# Antibody substitutions against a DUF3168 domain-containing protein

The target is a DUF3168 domain-containing protein from Paracoccaceae.

Target sequence: MSVSEGLQAVLRDRLVSDTAVSSFVGERVLDEPKAPVTFPYITFGPSDVTPDDADCIAARIETQQIDVWSNADDGKAEAKRICDAVRKALHGFSAEMSDGALVESYVTLVRVMGDPEEGISHGVLTVECTVEE

Starting antibody Fv, numbered sequentially along each chain: VH: EVQLQQSGPELVQPGASVKISCKTSGYTFTDYRMHWVKQSHGKSLEWIGGILPGLDRASYKQSFKDKATLTVDKSSSTAYMELNSLTSEDSAVYYCATDNMGYWGQGTLVTVSA VL: DILLTQSPAILSVSPGERVSFSCRASQSISFYLHWFQQRINGSPRLLIEYASTRASGIPSRFSGSGSGTDFTLTINSVESEDIADYYCQQVYSNLLTFGSGTKLEIK

Structure prediction before any mutation:
């Protein structure tokens, strides 16, 4: 398992195990959803990797996008609540990985918008992860 | 449309075990966490634990960690809770509930006779 | 553990009156609070989720408000079918807890 795959796995495990997140989405924290999907749900979006090596330590910063999808009648309110739950779960999170360690994650951006498809709200979180290899 | 049908009441002796079933229908079983809740006579509701059916992963309130075991059978869309080493303090109604606890089973009365 | 304190233990009102139920959390739980109704011999029924959102099929006479530590369930005009116990529940922490309940009686 690559370091990026390991990182996504520990982030997913954190989110599905968090009671607040799961109260919205259950186990629906998905890499690539297959239609039809029950709303609301969370998906992993693009990720970017920047090397951050120090002298004796291999490290990198990986930025992972997380997407929240809601079709609730209350406009963007449900999507905002789910984004809050995700931010709460991931703020200051650390974990062991098979090929390294997640030192810390934190959310650097939250954006909630309407999807061009009618009746869908889309939340975007940018999660900055410091990873030691 | 969504239904959670629990197994019937149990009258058991101290020290025995009981396994309560919660058969579900009307939704995709693996989409939602299943919770278990205890209600002793005249008392409030107490969360026991929950299980993620797709991952087959259970978590428990600390006081129930050695008392309860949560399992699922995905082929029959059924959740189970086993209570072991029963005492009179385990006499209660036990509920299964799913989603944000929007759907509840009818409850299963467990009576531990002296 | 997050303690939820419900008060009063018993509310006694006449049909058609407005009634409010109080739930106070021992720490801020933001909006992560649900309200349940339990009629005698019945299972709990979700009324309000996330402090203020009515669950599917719940009559409009039920409403919820509050955030942080202080939460209120309101029945605008009480009906005889509303005789029940009412519980709040927090889902902020991974250790879910319920309040002790408030019994509603109709005079």
């Amino acid at each position: 398992m690559s370091v990026s795959e390991g990182l996504q796995a520990v982030l997913r495990d954190r989110l599905v195990s968090d009671t607040a997140v799961s109260s919205f989405v259950g186990e629906r924290v998905l890499d690539e959803p297959k239609a039809p999907v029950t709303f609301p749900y969370i998906t992993f979006g693009p990720s970017d990797v920047t090397p951050d090596d120090a002298d004796c330590i291999a490290a990198r910063i990986e930025t992972q996008q997380i997407d929240v999808w809601s079709n609730a009648d209350d406009g963007k309110a449900e999507a905002k609540r789910i984004c809050d739950a995700v931010r709460k779960a991931l703020h200051g999170f650390s974990a062991e990985m098979s090929d390294g360690a997640l030192v810390e994650s934190y959310v650097t951006l939250v954006r909630v918008m309407g999807d061009p498809e009618e009746g869908i709200s889309h939340g975007v979180l940018t999660v900055e992860c410091t990873v030691e290899e | 449309e969504v239904q959670l049908q629990q197994s019937g009441p149990e009258l058991v002796q101290p020290g025995a075990s009981v396994k309560i079933s919660c058969k579900t229908s009307g939704y995709t079983f693996t989409d939602y966490r299943m919770h278990w809740v205890k209600q002793s006579h005249g008392k409030s509701l107490e969360w026991i634990g929950g299980i993620l059916p797709g991952l087959d992963r259970a978590s428990y309130k600390q006081s129930f960690k050695d008392k309860a075991t949560l399992t699922v059978d995905k082929s029959s869309s059924t959740a189970y809770m086993e209570l072991n080493s029963l005492t009179s303090e385990d006499s209660a109604v036990y509920y299964c509930a799913t989603d944000n606890m929007g759907y509840w089973g009818q409850g299963t009365l467990v009576t531990v006779s002296a | 553990d997050i303690l939820l304190t419900q008060s009063p233990a018993i509310l006694s009102v006449s049909p058609g009156e407005r009634v409010s139920f109080s739930c106070r959390a021992s720490q801020s739980i933001s909006f992560y609070l649900h309200w349940f109704q339990q009629r005698i011999n019945g299972s709990p029924r979700l009324l309000i989720e996330y402090a203020s959102t009515r669950a599917s099929g719940i009559p409009s006479r039920f409403s919820g408000s509050g955030s942080g530590t202080d939460f209120t369930l309101t029945i605008n005009s009480v009906e005889s079918e509303d005789i029940a116990d009412y519980y709040c529940q927090q889902v902020y922490s991974n250790l879910l807890t319920f309040g002790s309940g408030t019994k509603l009686e109709i005079k």

All structures and binding effects described here are predicted by computation, not measured in a laboratory.

## Contacts near target E27, K88 and S22

What does heavy-chain P53->A do in CDR-H2, where the proline only grazes target E27? The design outperforms the starting sequence in silico and becomes the parent sequence. The backbone of A53 hydrogen-bonds to E27, and heavy-chain D99 gains packing and a hydrogen bond with target S22. Proline lacks a backbone NH, so restoring that donor probably suits the nearby glutamate.

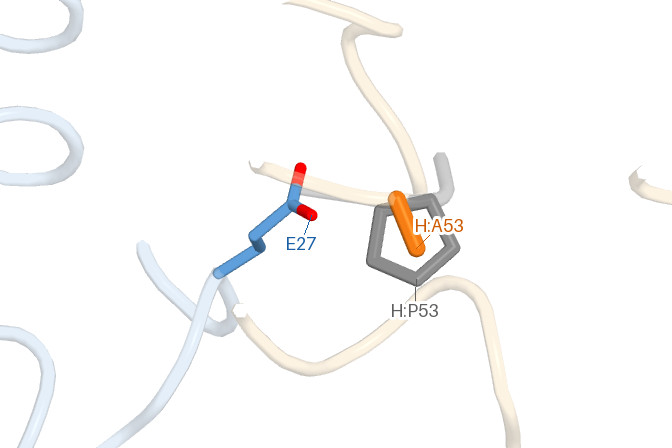
Heavy-chain P53->A beside target E27, with the old side chain gray, the new one orange and target residues blue. Here and below, any dashes link polar atoms that lie close in one sampled model; the text counts only contacts that most of the models share.

Light-chain Y32, in CDR-L1, rests against target A20, A85 and K88 and hydrogen-bonds to D84 and the A85 backbone, so what follows from Y32->T? In silico, the design underperforms the parent sequence by a wide margin, with no reliable placement on the target. Threonine keeps a hydroxyl but probably lacks the reach and flat surface these contacts need.

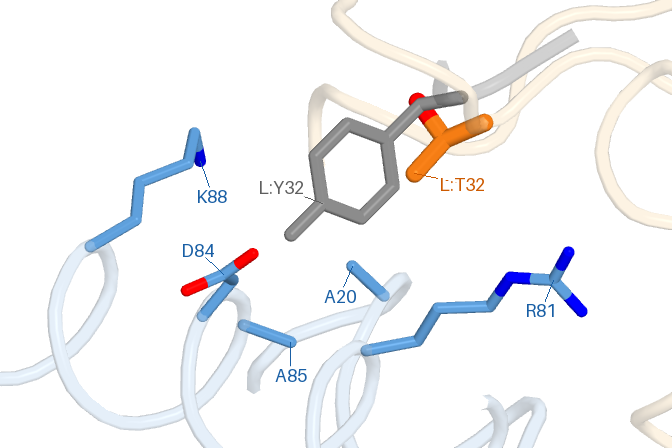
Light-chain Y32->T with target A20, R81, D84, A85 and K88.

How does heavy-chain L52->Y fare in CDR-H2, where leucine lies against target V16 and E27? It severely underperforms in silico. The binding arrangement becomes uncertain, perhaps because a long, rigid ring cannot fit the space that leucine fills.

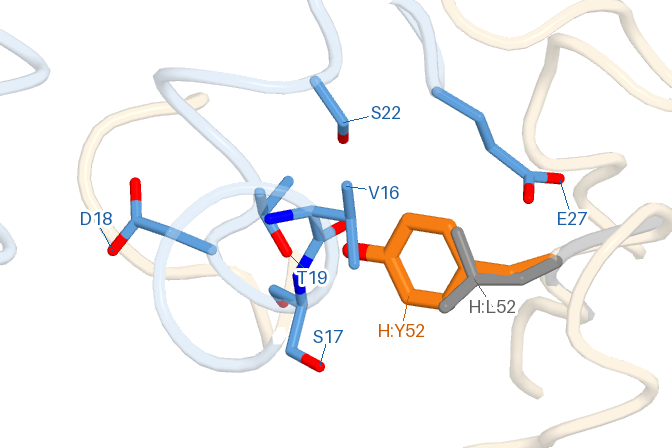
Heavy-chain L52->Y overlaid on the parent's pose, with target V16, S17, D18, T19, S22 and E27.

In CDR-H3, heavy-chain D99 touches and hydrogen-bonds to target S22; what happens with D99->P? This substitution greatly underperforms in silico. Proline holds no lasting target contact. Although heavy-chain D31 gains a salt bridge to target R28, heavy-chain Y32 stops packing on R28 and heavy-chain A53 loses its bond to target E27. Proline probably both removes a polar partner and distorts the loop.

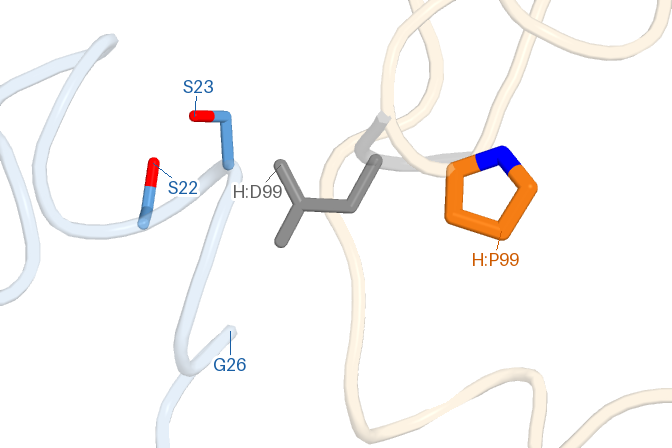
Heavy-chain D99->P with target S22, S23 and G26.

## The loops facing the target's helices

Light-chain V91, in CDR-L3, just brushes target A20, so does V91->L matter? The design outperforms the parent sequence in silico and replaces it, carrying heavy-chain A53 along. Leucine lightly touches target A20 and S23. It may fill the space better, though such faint contacts do not really explain the gain.

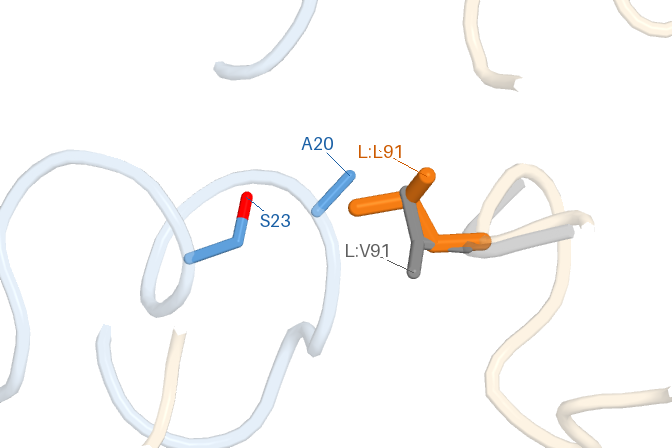
Light-chain V91->L with target A20 and S23.

What about heavy-chain L55->W, at a CDR-H2 position whose backbone hydrogen-bonds to target E27? The result is about level with the parent sequence in silico, so leucine stays. Tryptophan settles against target R12, D13 and V16 but gives up the backbone bond. There seems to be room for a large ring, with no net benefit.

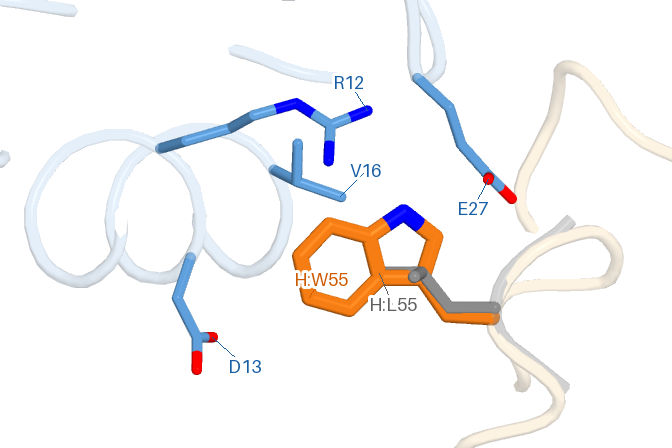
Heavy-chain L55->W with target R12, D13, V16 and E27.

In the parent sequence, heavy-chain R33 of CDR-H1 hydrogen-bonds to target T19 and the backbones of V16 and S17. Where does R33->I lead? The design falls far behind, underperforming in silico with no dependable model of the complex. Arginine can donate hydrogen bonds to the carbonyls exposed at a helix end, and a short hydrocarbon side chain presumably leaves them without a partner.

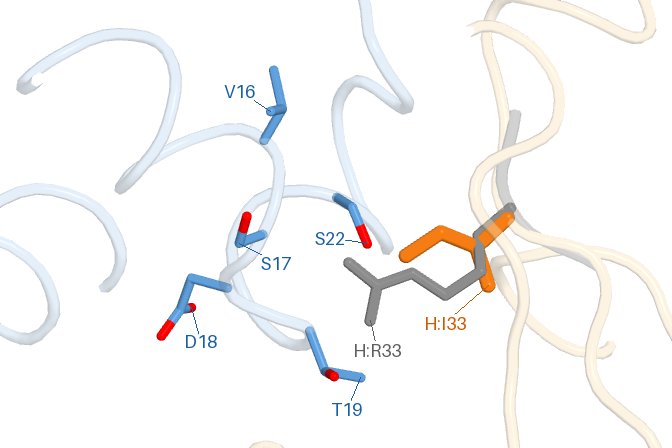
Heavy-chain R33->I overlaid on the parent's pose, with target V16, S17, D18, T19 and S22.

How does light-chain Y32->R compare with the tyrosine that contacts target A20, D84, A85 and K88? It underperforms drastically in silico, and its position on the target is unresolved. Arginine could in principle pair with D84, but it would also bring positive charge near K88. Taken with threonine, this suggests that the site needs tyrosine's ring and hydroxyl together.

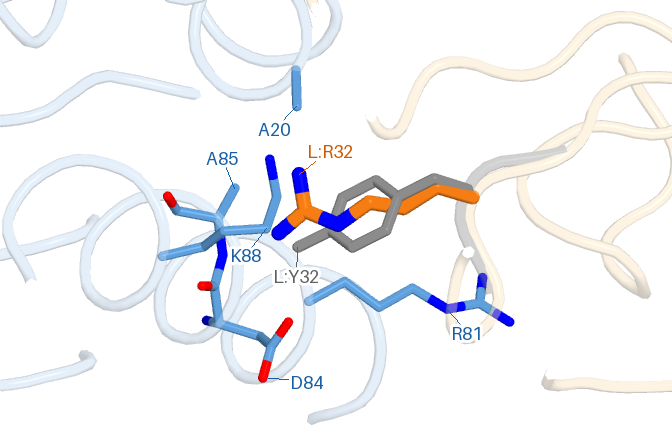
Light-chain Y32->R overlaid on the parent's pose, with target A20, R81, D84, A85 and K88.

## The target stretch from S22 to R28

The heavy chain has its own Y32, in CDR-H1, which lies against target G26 and R28 and hydrogen-bonds to R28. What comes of heavy-chain Y32->P? In silico, it underperforms the parent sequence. Proline touches target G26 and E27 but leaves R28. Heavy-chain L52 trades target E27 for S17, and heavy-chain A53 and L55 lose their backbone bonds to E27, so the disturbance appears to spread into CDR-H2.

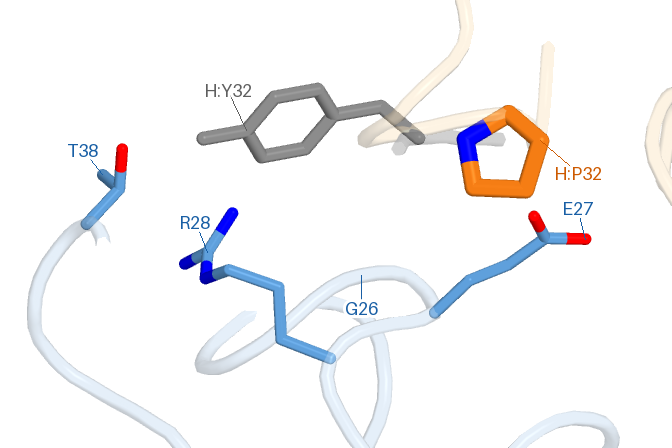
Heavy-chain Y32->P with target G26, E27, R28 and T38.

What if heavy-chain D99, the partner of target S22, loses its charge through D99->N? The design roughly matches the parent sequence in silico and is not carried forward. Asparagine hydrogen-bonds to the backbones of target S22 and S23, while light-chain Y50 loses its bond to the S23 backbone. Small size and polarity seem to matter more here than charge.

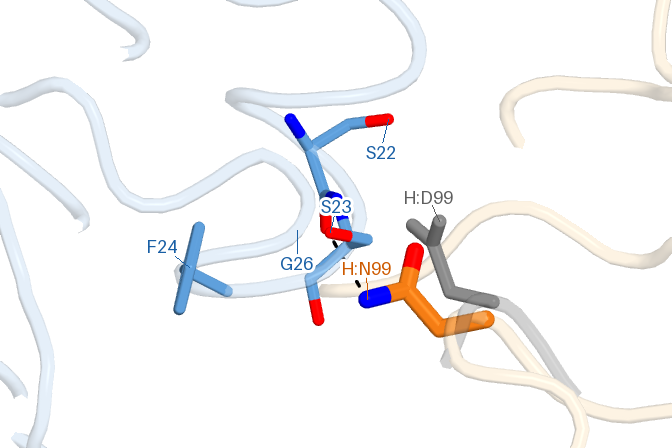
Heavy-chain D99->N with target S22, S23, F24 and G26.

And what does heavy-chain D99->F do to that same contact with target S22? This design underperforms in silico, though less severely than the proline version. Phenylalanine finds no consistent target contact, and heavy-chain Y32 slips off target G26. Like proline, it has no side-chain hydrogen bond to offer, which probably accounts for part of both losses.

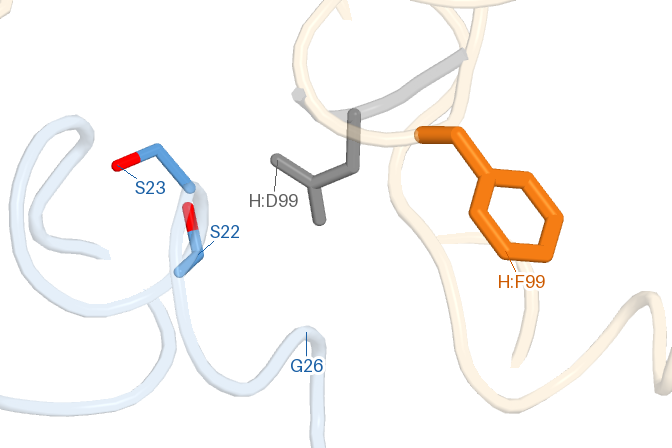
Heavy-chain D99->F with target S22, S23 and G26.

In CDR-L2, light-chain Y50 hydrogen-bonds to the side chain and backbone of target S23 and leans on F24 and R81. What is the effect of Y50->W? Performance in silico is essentially unchanged, and the parent sequence keeps tyrosine. Tryptophan packs against target A20, F24 and R81 without bonding to S23. Heavy-chain D99 picks up a bond to the target S23 backbone, while light-chain S52 loses one to target R81. These gains and losses may simply cancel.

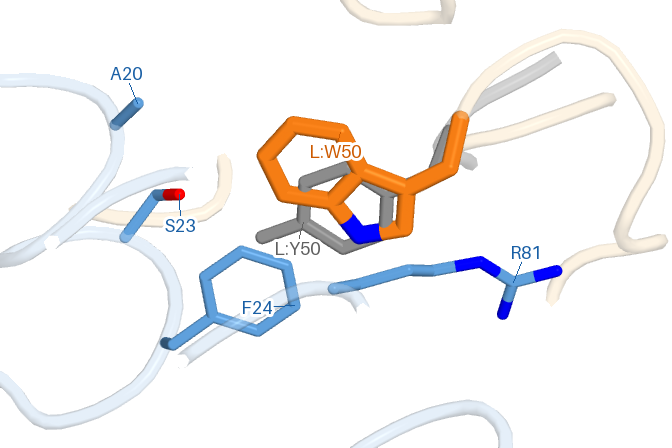
Light-chain Y50->W with target A20, S23, F24 and R81.

## CDR-H2 and CDR-L3

Heavy-chain L55 meets target E27 through its backbone, so how does L55->F do? It is on a par with the parent sequence in silico and is set aside. Phenylalanine keeps the bond and adds packing against target R12 and V16. As with tryptophan, extra aromatic contact seems to be worth little here.

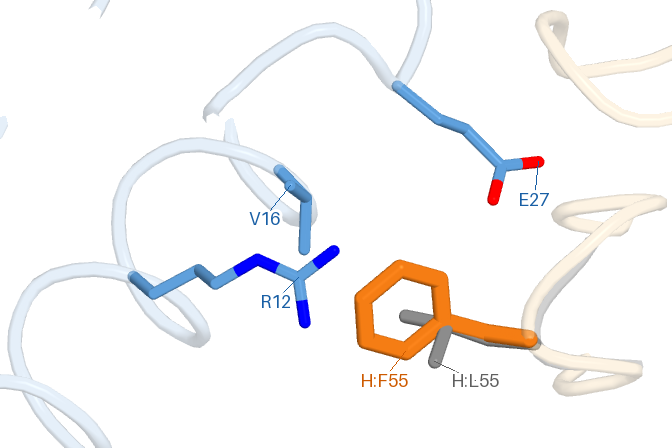
Heavy-chain L55->F with target R12, V16 and E27.

What changes with light-chain L96->F, where the CDR-L3 leucine sits against target T19? The substitution underperforms in silico. Phenylalanine still touches T19, and light-chain N94 now packs there too, but light-chain S52 loses its hydrogen bond to target R81. The larger ring may nudge the light chain out of place, although the contacts leave the cause unclear.

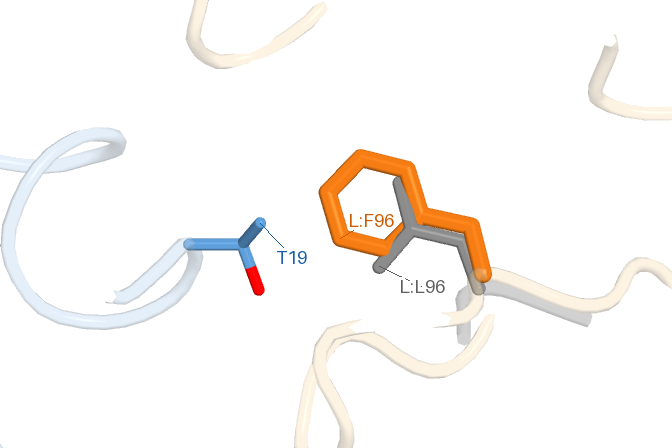
Light-chain L96->F with target T19.

The backbone of heavy-chain A53 hydrogen-bonds to target E27; what happens when A53->G removes its methyl group? The design holds about even in silico, and alanine is retained. Glycine preserves the bond, although heavy-chain L52 no longer packs against target V16. This supports the idea that the backbone NH, which both residues have and proline lacks, is what counts.

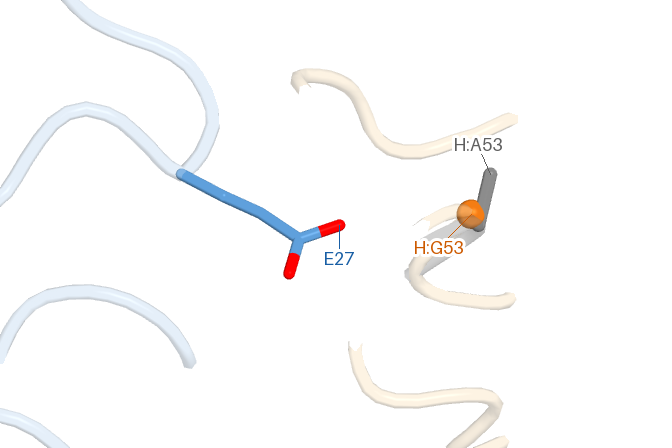
Heavy-chain A53->G with target E27.

Also in CDR-H2, heavy-chain R57 forms a salt bridge with target D13 and a hydrogen bond with S17. How does R57->P turn out? It underperforms the parent sequence by a large margin in silico. Proline makes no stable target contact, and heavy-chain Y32 loses its hold on target G26 and R28. The lost charge pair and a stiffer backbone could both contribute, and this design cannot separate them.

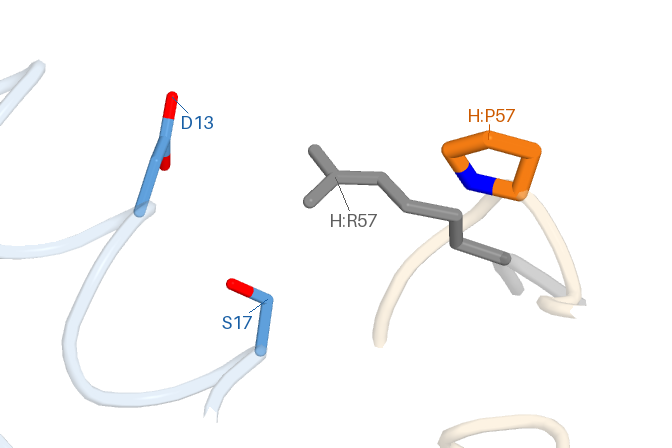
Heavy-chain R57->P with target D13 and S17.

## The interface as a whole

The best design combines heavy-chain P53->A with light-chain V91->L. It far outperforms the starting sequence in silico, and its interface is predicted with confidence.

Final sequence: VH: EVQLQQSGPELVQPGASVKISCKTSGYTFTDYRMHWVKQSHGKSLEWIGGILAGLDRASYKQSFKDKATLTVDKSSSTAYMELNSLTSEDSAVYYCATDNMGYWGQGTLVTVSA VL: DILLTQSPAILSVSPGERVSFSCRASQSISFYLHWFQQRINGSPRLLIEYASTRASGIPSRFSGSGSGTDFTLTINSVESEDIADYYCQQLYSNLLTFGSGTKLEIK

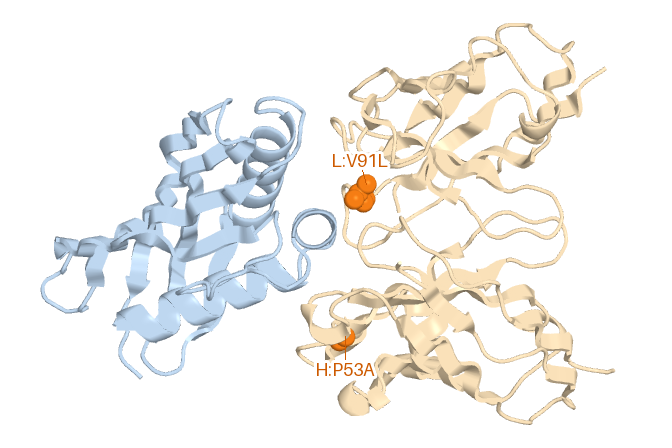
The whole final complex, with the target pale blue, the antibody pale orange and side chains that differ from the start as orange spheres.

What does this target want from a binder? On the heavy chain, the predictions favor arginine at 33 for target V16, S17 and T19, and arginine at 57 for target D13 and S17. They favor leucine at 52 against target V16, tyrosine at 32 against target G26 and R28, and a small polar residue, aspartate or asparagine, at 99 beside target S22. Target E27 is held by the backbone of heavy-chain positions 53 to 55, with alanine or glycine suiting 53.

On the light chain, the predictions favor tyrosine at 32 against target D84, A85 and K88, either tyrosine or tryptophan at 50 against target F24 and R81, and leucine at both 91 and 96.

They weigh against proline at heavy-chain 32, 53, 57 and 99, against shortening or charging light-chain Y32, and against replacing the polar side chains at heavy-chain 33 and 99 with hydrophobic ones. Added aromatic bulk is predicted to be tolerated at heavy-chain 55 but costly at heavy-chain 52 and light-chain 96.